The target is a DUF1876 domain-containing protein from Actinomycetes.

Target sequence: MHTRTWNVTVNLYEHEDSTRAEAILHTDAGPDLRHEATARRHPGDRDVPEIGDELAACRALSGLAHALLDATIADVAANDPSGGEPHISAVSADPAPAADAS

Starting binder sequence: YNMKTITVTLTEAEIDRLQSLALKAVEEIKKSGDAEKADEQTVKELAEAAKAIFLPRIAEALRN

Folding the sequences together gives this model.
């Protein structure tokens, strides 16, 4: 039985003039993805603070979708066994500088 | 300040849908020849699917 668990956590911080939202995607298979967004409170929105919360959350989720796309691009590149770039492990070796052979 | 935390657990179908759309977007980027600039239509589809999954649950939680 193969089951994956993905969780999205949205943290909302309501300040006097704005709401900051942080969206975090947790998966079983990779590093957490996150995006932060802020929605300012316009004078017309002061009576309904939930509008700022929802707008900030919406923006954070849109940015999280972009982060998922970026992560998927990287995963596809890493899982390309036939067309990927050559292994680069040889780059890390610094030869001792050769004295000039005269 | 006030702090609220909302957690949404995705179903396997929701995970499959998001992964499928992300992979589709990668393929469209490769076809366009501009790997840095995703097709806006395809990226919008991914963002809309993510919002459709998460936003109703978040909005309902905020109303409580």
């Amino acid at each position: 039985m193969h089951t994956r668990t993905w969780n999205v956590t949205v943290n909302l911080y309501e300040h006097e003039d704005s709401t900051r939202a942080e969206a975090i995607l947790h998966t079983d298979a990779g590093p957490d993805l996150r995006h932060e967004a802020t929605a300012r409170r316009h004078p017309g929105d002061r009576d309904v603070p939930e509008i700022g919360d929802e707008l900030a959350a919406c923006r954070a989720l849109s940015g999280l979708a972009h982060a998922l796309l970026d992560a998927t691009i990287a995963d596809v590149a890493a899982n390309d066994p036939s067309g990927g770039e050559p292994h680069i492990s040889a780059v890390s070796a610094d030869p001792a500088p050769a004295a000039d052979a005269s | 300040y006030n702090m609220k935390t909302i957690t949404v657990t995705l179903t396997e179908a929701e995970i499959d849908r998001l992964q499928s759309l992300a992979l589709k977007a990668v393929e469209e980027i490769k076809k366009s020849g501009d790997a840095e600039k995703a097709d806006e239509q395809t990226v919008k589809e991914l963002a809309e699917a993510a919002k459709a999954i998460f936003l109703p649950r978040i909005a309902e939680a905020l109303r409580n």

Every structure and every effect on binding described here is computed rather than measured.

## Variant 1: position 55

The substitution p.Leu55Gly removes a side chain from the binder's second helix that rests against target Cys58 and Leu61. Predicted affinity is essentially unchanged, and the starting design remains the incumbent, the best so far. Glycine makes no lasting contact, which suggests that the leucine's packing contributes little.

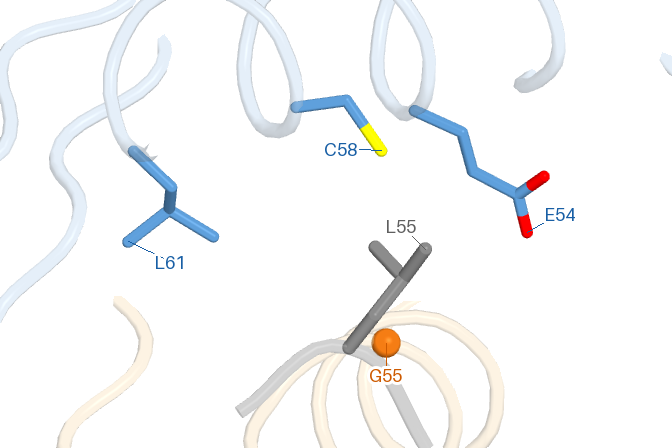
The site of p.Leu55Gly, with the old side chain in gray, the new residue in orange, and target Glu54, Cys58 and Leu61 in blue. Each close-up shows one of several predicted models, with close polar atoms joined by dashes; a bond that most other predictions lack is treated as absent in the text.

## Variant 2: positions 1 and 55

Here p.Leu55Met replaces the same leucine, while p.Tyr1Ser removes an N-terminal ring lying against target Tyr13 and His15. The pair comes out ahead in the prediction and becomes the incumbent. Binder Ser1 keeps only the His15 contact, whereas Met55 reaches target Glu54 and Ala57 as well as Cys58 and Leu61. Flexible methionine may fit this helical surface better than leucine, though neither substitution is tested alone.

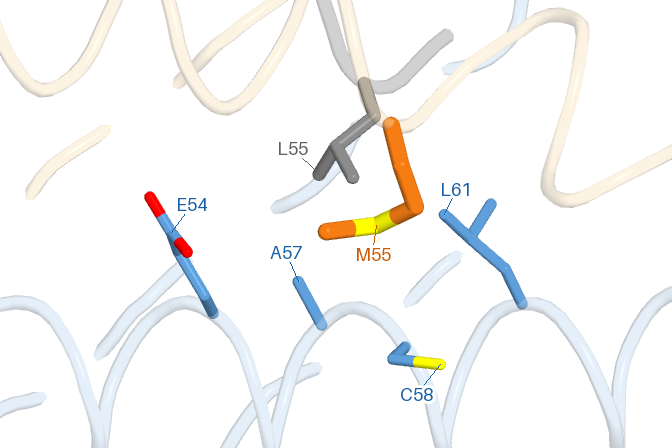
p.Leu55Met beside target Glu54, Ala57, Cys58 and Leu61.

## Variant 3: position 39

In the binder's second helix, p.Asp39Lys reverses the charge of a residue with no stable target contact. Predicted affinity rises sharply, and the lysine is carried forward. It forms a salt bridge with target Asp70 and lies against Ile73. The likely reason is charge complementarity: a positive group now faces a carboxylate that aspartate could have repelled.

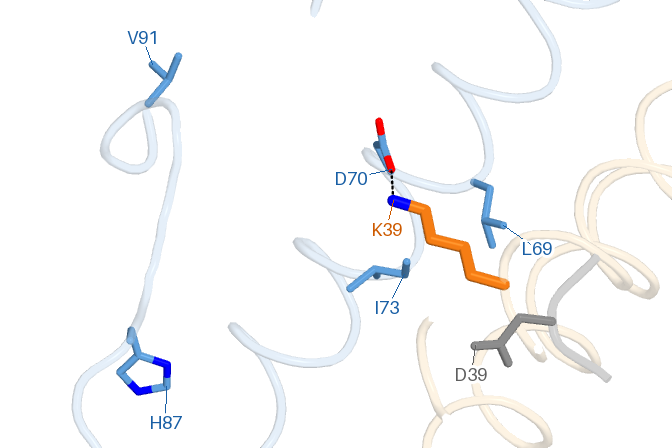
p.Asp39Lys with target Leu69, Asp70 and Ile73.

## Variant 4: positions 2 and 8

Both p.Asn2His and p.Val8Thr alter the binder's strand. Asn2 engages target Glu14 through backbone and side chain, and binder Val8 pairs its backbone with target Val8. Predicted affinity holds steady, so the incumbent stays. Histidine loses the side-chain hydrogen bond, but both backbone pairings survive, and these probably matter more.

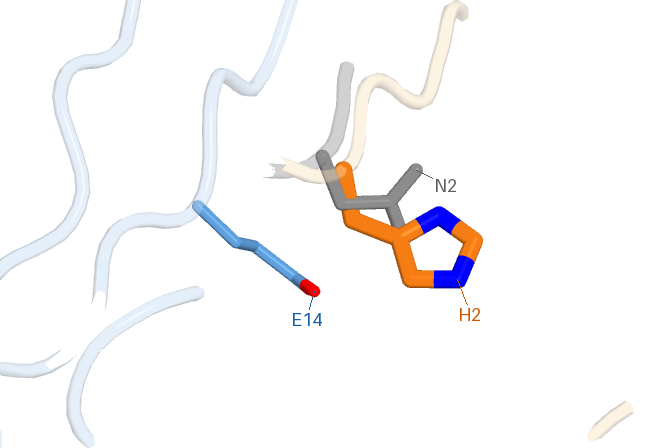
p.Asn2His next to target Glu14.

## Variant 5: positions 8 and 10

This variant combines p.Val8Leu, at that backbone-paired position, with p.Leu10Tyr in the following loop, where leucine bonds to the backbone of target Trp6 and touches Trp6 and Asn7. It is predicted to bind far more weakly. Backbone pairing persists and the tyrosine contacts target Trp6 and Val8, but distant interactions disappear, including binder Glu12's salt bridge with target Arg4. Added bulk at either position may shift the binder's seating.

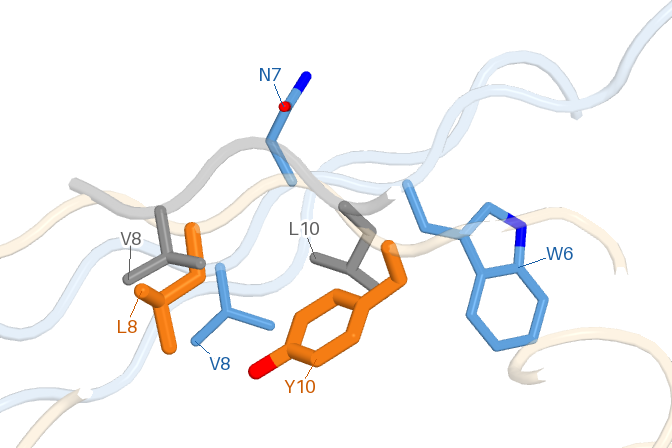
p.Val8Leu and p.Leu10Tyr opposite target Trp6, Asn7 and Val8.

## Variant 6: positions 43 and 51

Along the second helix, p.Val43Tyr replaces a valine touching target His66 and Leu69, and p.Lys51His a lysine touching Cys58. The prediction is about level with the incumbent, which stands. Tyrosine adds a hydrogen bond to target Asp70, and histidine bonds to Ser62 and the Cys58 backbone. Binder Lys39, however, loses its hold on target Asp70 and Ile73, so gains and losses may cancel.

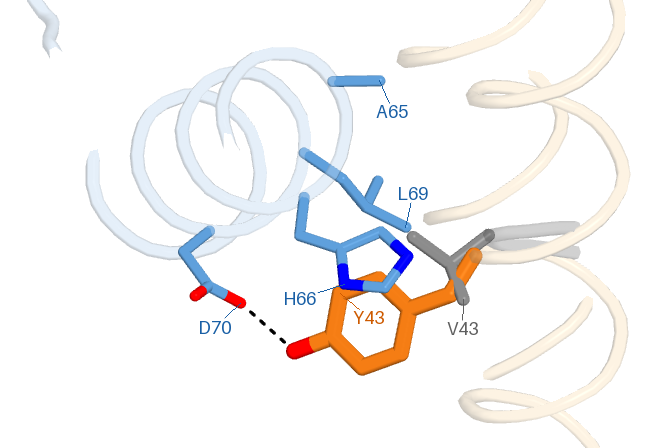
p.Val43Tyr among target Ala65, His66, Leu69 and Asp70.

## Variant 7: positions 13 and 19

The binder's first helix receives p.Ala13Glu, at a position without steady contact, and p.Gln19Glu, where glutamine hydrogen-bonds to target Arg4. Predicted affinity stays about the same, and neither is retained. Binder Glu13 remains unengaged, while Glu19 forms a salt bridge with the arginine. Exchanging one polar interaction for another with the same partner apparently adds little.

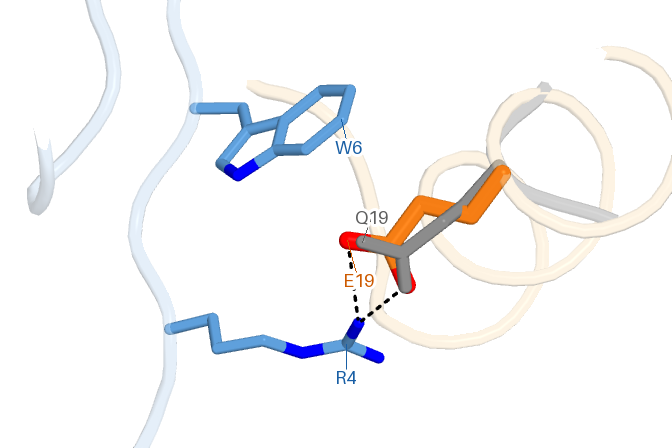
p.Gln19Glu near target Arg4 and Trp6.

## Variant 8: position 50

With p.Ala50Met, a long side chain replaces a second-helix alanine that only grazes target Leu61. The variant is predicted to bind about as well as the incumbent and is set aside. Methionine reaches target Leu64, Ala65 and Leu68, but contacts elsewhere with target Glu14, Asn11 and Arg4 are lost, possibly offsetting the new packing.

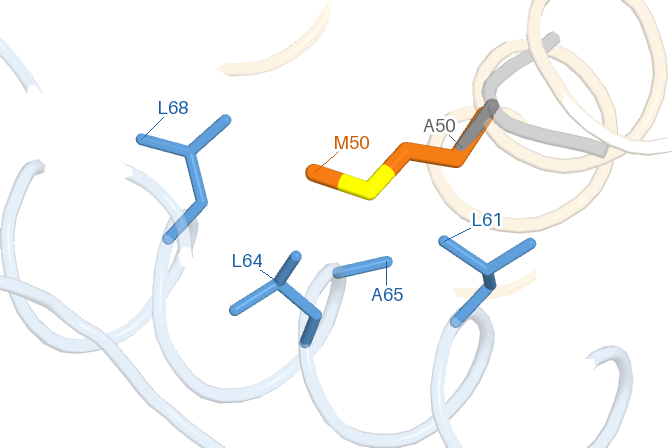
p.Ala50Met facing target Leu61, Leu64, Ala65 and Leu68.

## Variant 9: position 26

The substitution p.Val26Glu puts a charge in the first helix, where valine sits against target Thr72, Ile73 and Val76. There is no clear change in predicted affinity, and valine stays. Glutamate gives up the threonine contact but keeps the other two, perhaps because its methylene groups supply enough nonpolar surface.

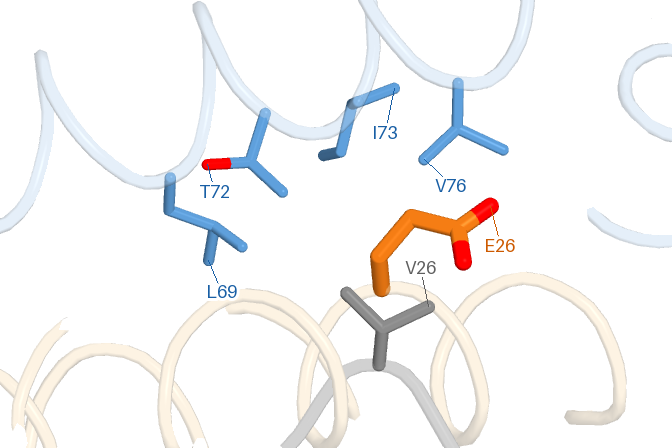
p.Val26Glu against target Thr72, Ile73 and Val76.

## Variant 10: position 26

Next, p.Val26Tyr presents an aromatic ring to the same three target residues. Predicted affinity falls. Tyrosine touches target Ile73, Val76 and Ala77 and hydrogen-bonds to Asp80, but leaves Thr72, and binder Lys39 parts from target Ile73. Glutamate incurs both losses without penalty, so the ring's bulk is the likelier cause.

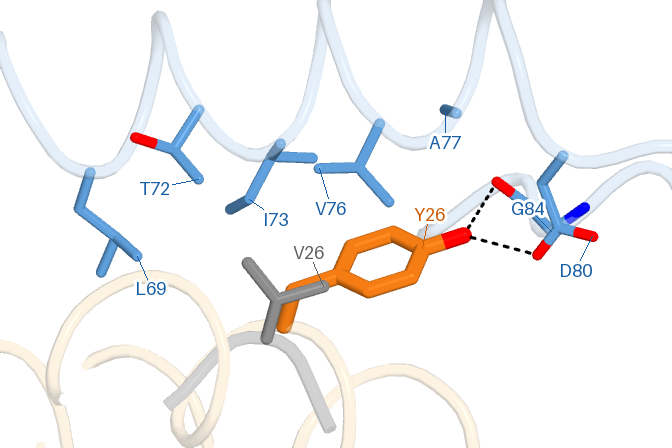
p.Val26Tyr with target Thr72, Ile73, Val76, Ala77 and Asp80.

## Variant 11: positions 1 and 22

Here p.Ser1Pro changes a terminus that brushes target Glu14 and His15, and p.Ala22Leu enlarges a first-helix residue facing target Thr72. The variant comes out behind in the prediction. Proline touches target His15 and leucine adds Leu68 and Leu69, yet binder Ala25 and Val26 lose contact with target Leu69 and Thr72, respectively. Leucine may wedge the helices apart, although proline could also contribute.

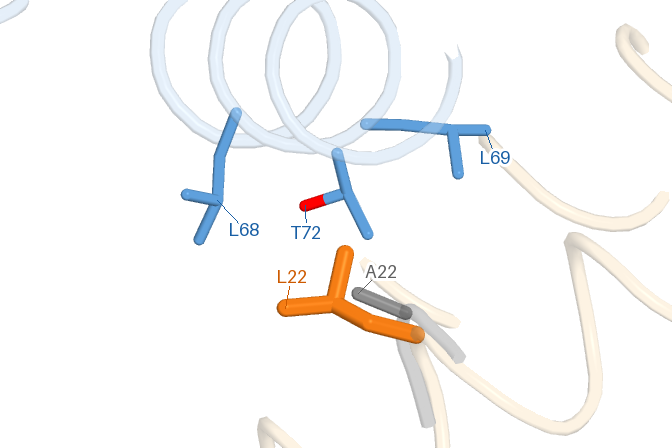
p.Ala22Leu beside target Leu68, Leu69 and Thr72.

## Variant 12: position 26

In p.Val26Thr, a hydroxyl replaces one methyl of the valine that meets target Thr72, Ile73 and Val76. Predicted binding is much the same, leaving the incumbent in place. The new residue retains target Ile73 and Val76, consistent with a site that tolerates polarity better than bulk.

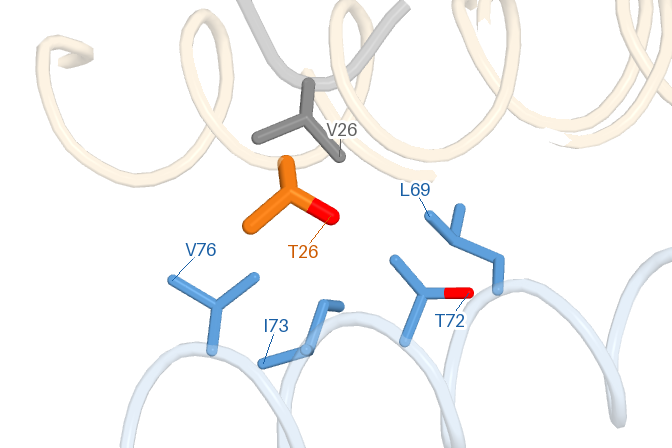
p.Val26Thr opposite target Thr72, Ile73 and Val76.

## Variant 13: position 51

The substitution p.Lys51Gln neutralizes the second-helix lysine lying on target Cys58. Predicted affinity neither rises nor falls appreciably, so lysine remains. Glutamine keeps that contact and hydrogen-bonds to target Ser62 and the Cys58 backbone. Such bonds may merely repay the cost of displacing water.

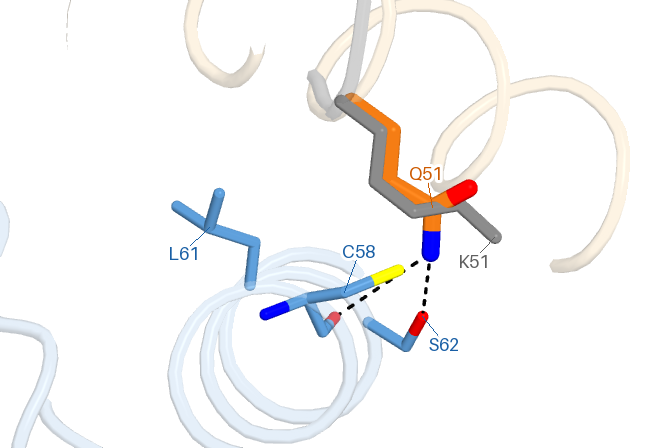
p.Lys51Gln near target Cys58, Leu61 and Ser62.

## Variant 14: positions 5 and 46

On the strand, p.Thr5Asn changes the hydrogen-bond partner of target Asn11; in the second helix, p.Leu46Val shortens a residue spanning target Ala65, Leu68 and Leu69. The pair is predicted to bind worse. Asparagine preserves the hydrogen bond, but valine reaches only target Ala65, making lost hydrophobic packing the more plausible explanation.

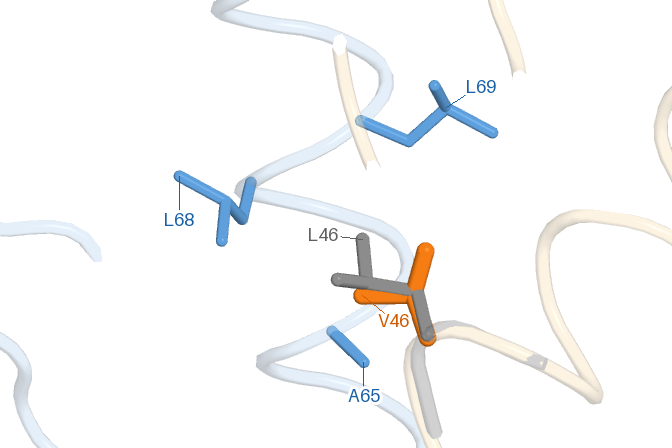
p.Leu46Val facing target Ala65, Leu68 and Leu69.

## Variant 15: positions 26 and 51

This variant joins p.Val26Trp, at the contact with target Thr72, Ile73 and Val76, to p.Lys51Asn, at the contact with Cys58. Predicted affinity decreases. Tryptophan keeps only target Ile73 and Val76, while asparagine touches Cys58 and bonds to Ser62. The tyrosine result and the tolerance seen at binder position 51 point toward the large ring, without isolating it.

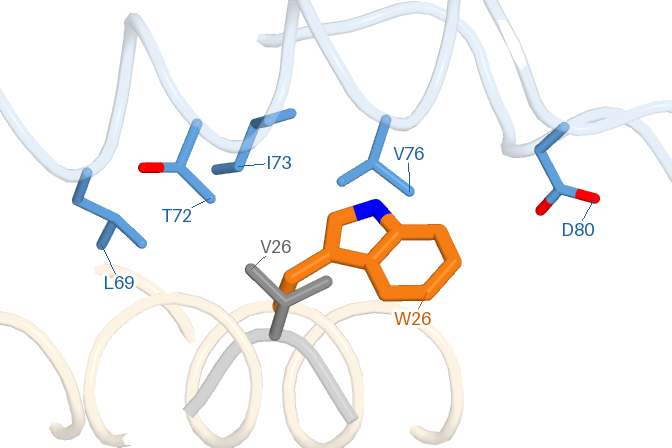
p.Val26Trp among target Thr72, Ile73, Val76 and Asp80.

## Variant 16: positions 29 and 59

In the first helix, p.Ile29Val trims a residue lightly touching target Leu69 and Ile73; in the second, p.Ala59Leu enlarges one that skims Glu54. The prediction places this variant behind the incumbent. Valine has no steady contact, and leucine settles on target Glu54 as binder Ile58 and Leu62 lose target Ala57 and Asp53, respectively. Either the shortening or crowding near the second helix's end could be responsible.

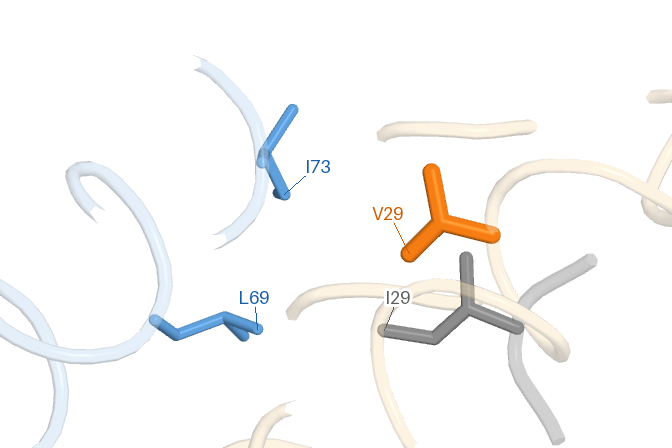
p.Ile29Val next to target Leu69 and Ile73.

## Variant 17: positions 7 and 46

Now p.Thr7Ser, at a strand residue hydrogen-bonded to target Thr9, accompanies p.Leu46Val, at the contact with Ala65, Leu68 and Leu69. The variant is predicted to bind more weakly. Serine bonds to target Asn7 instead, and valine again misses both leucines. Two declines sharing p.Leu46Val strengthen the inference that reach matters there.

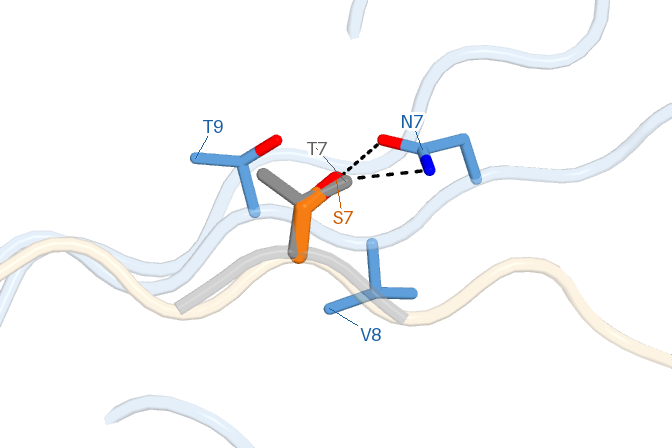
p.Thr7Ser alongside target Asn7, Val8 and Thr9.

## Variant 18: positions 42 and 54

Two second-helix residues shrink: p.Thr42Gly affects one that grazes target Leu69, and p.Phe54Ala removes a ring touching target Val8 and Leu61. Predicted affinity increases, making this the incumbent. Glycine still grazes Leu69 and alanine retains Leu61, while binder Leu10 now reaches target Val8 and binder Lys51 meets target Leu61. Removing the ring may let neighbors settle, but the two substitutions' effects cannot be separated.

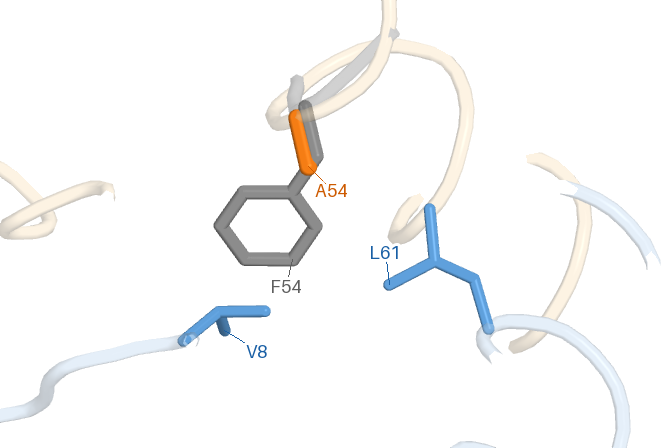
p.Phe54Ala with target Val8 and Leu61.

## The resulting design

Variant 18 is the best overall. It carries p.Tyr1Ser, p.Asp39Lys, p.Thr42Gly, p.Phe54Ala and p.Leu55Met, and is predicted to bind far more tightly than the starting design.

Final binder sequence: SNMKTITVTLTEAEIDRLQSLALKAVEEIKKSGDAEKAKEQGVKELAEAAKAIAMPRIAEALRN

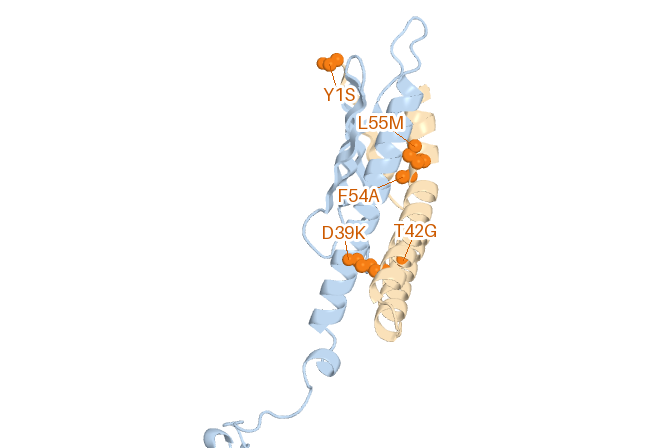
The final complex, with the target in pale blue, the binder in pale orange, and side chains that differ from the start as orange spheres.

The predictions favor a binder whose residues 2 to 10 pair through the backbone with target residues Trp6 to Glu14, while two helices cover the neighboring nonpolar surface. The clearest preference is for a positive side chain at binder position 39, facing target Asp70. Other modelled charge pairs join binder Lys4 to target Glu14 and Asp53, and binder Glu12 and Asp16 to target Arg4. On the evidence of paired substitutions, the binder's helices are best served by leucine at 46, reaching target Leu68 and Leu69, methionine at 55, and small residues at 22, 42 and 54.

The predictions disfavor aromatic rings at binder position 26, where valine, threonine and glutamate all serve. They also disfavor shortening 29 while enlarging 59 and, most strongly, enlarging 8 and 10 together. Extra hydrogen bonds or packing do not ensure a predicted gain, especially when they displace contacts already in place.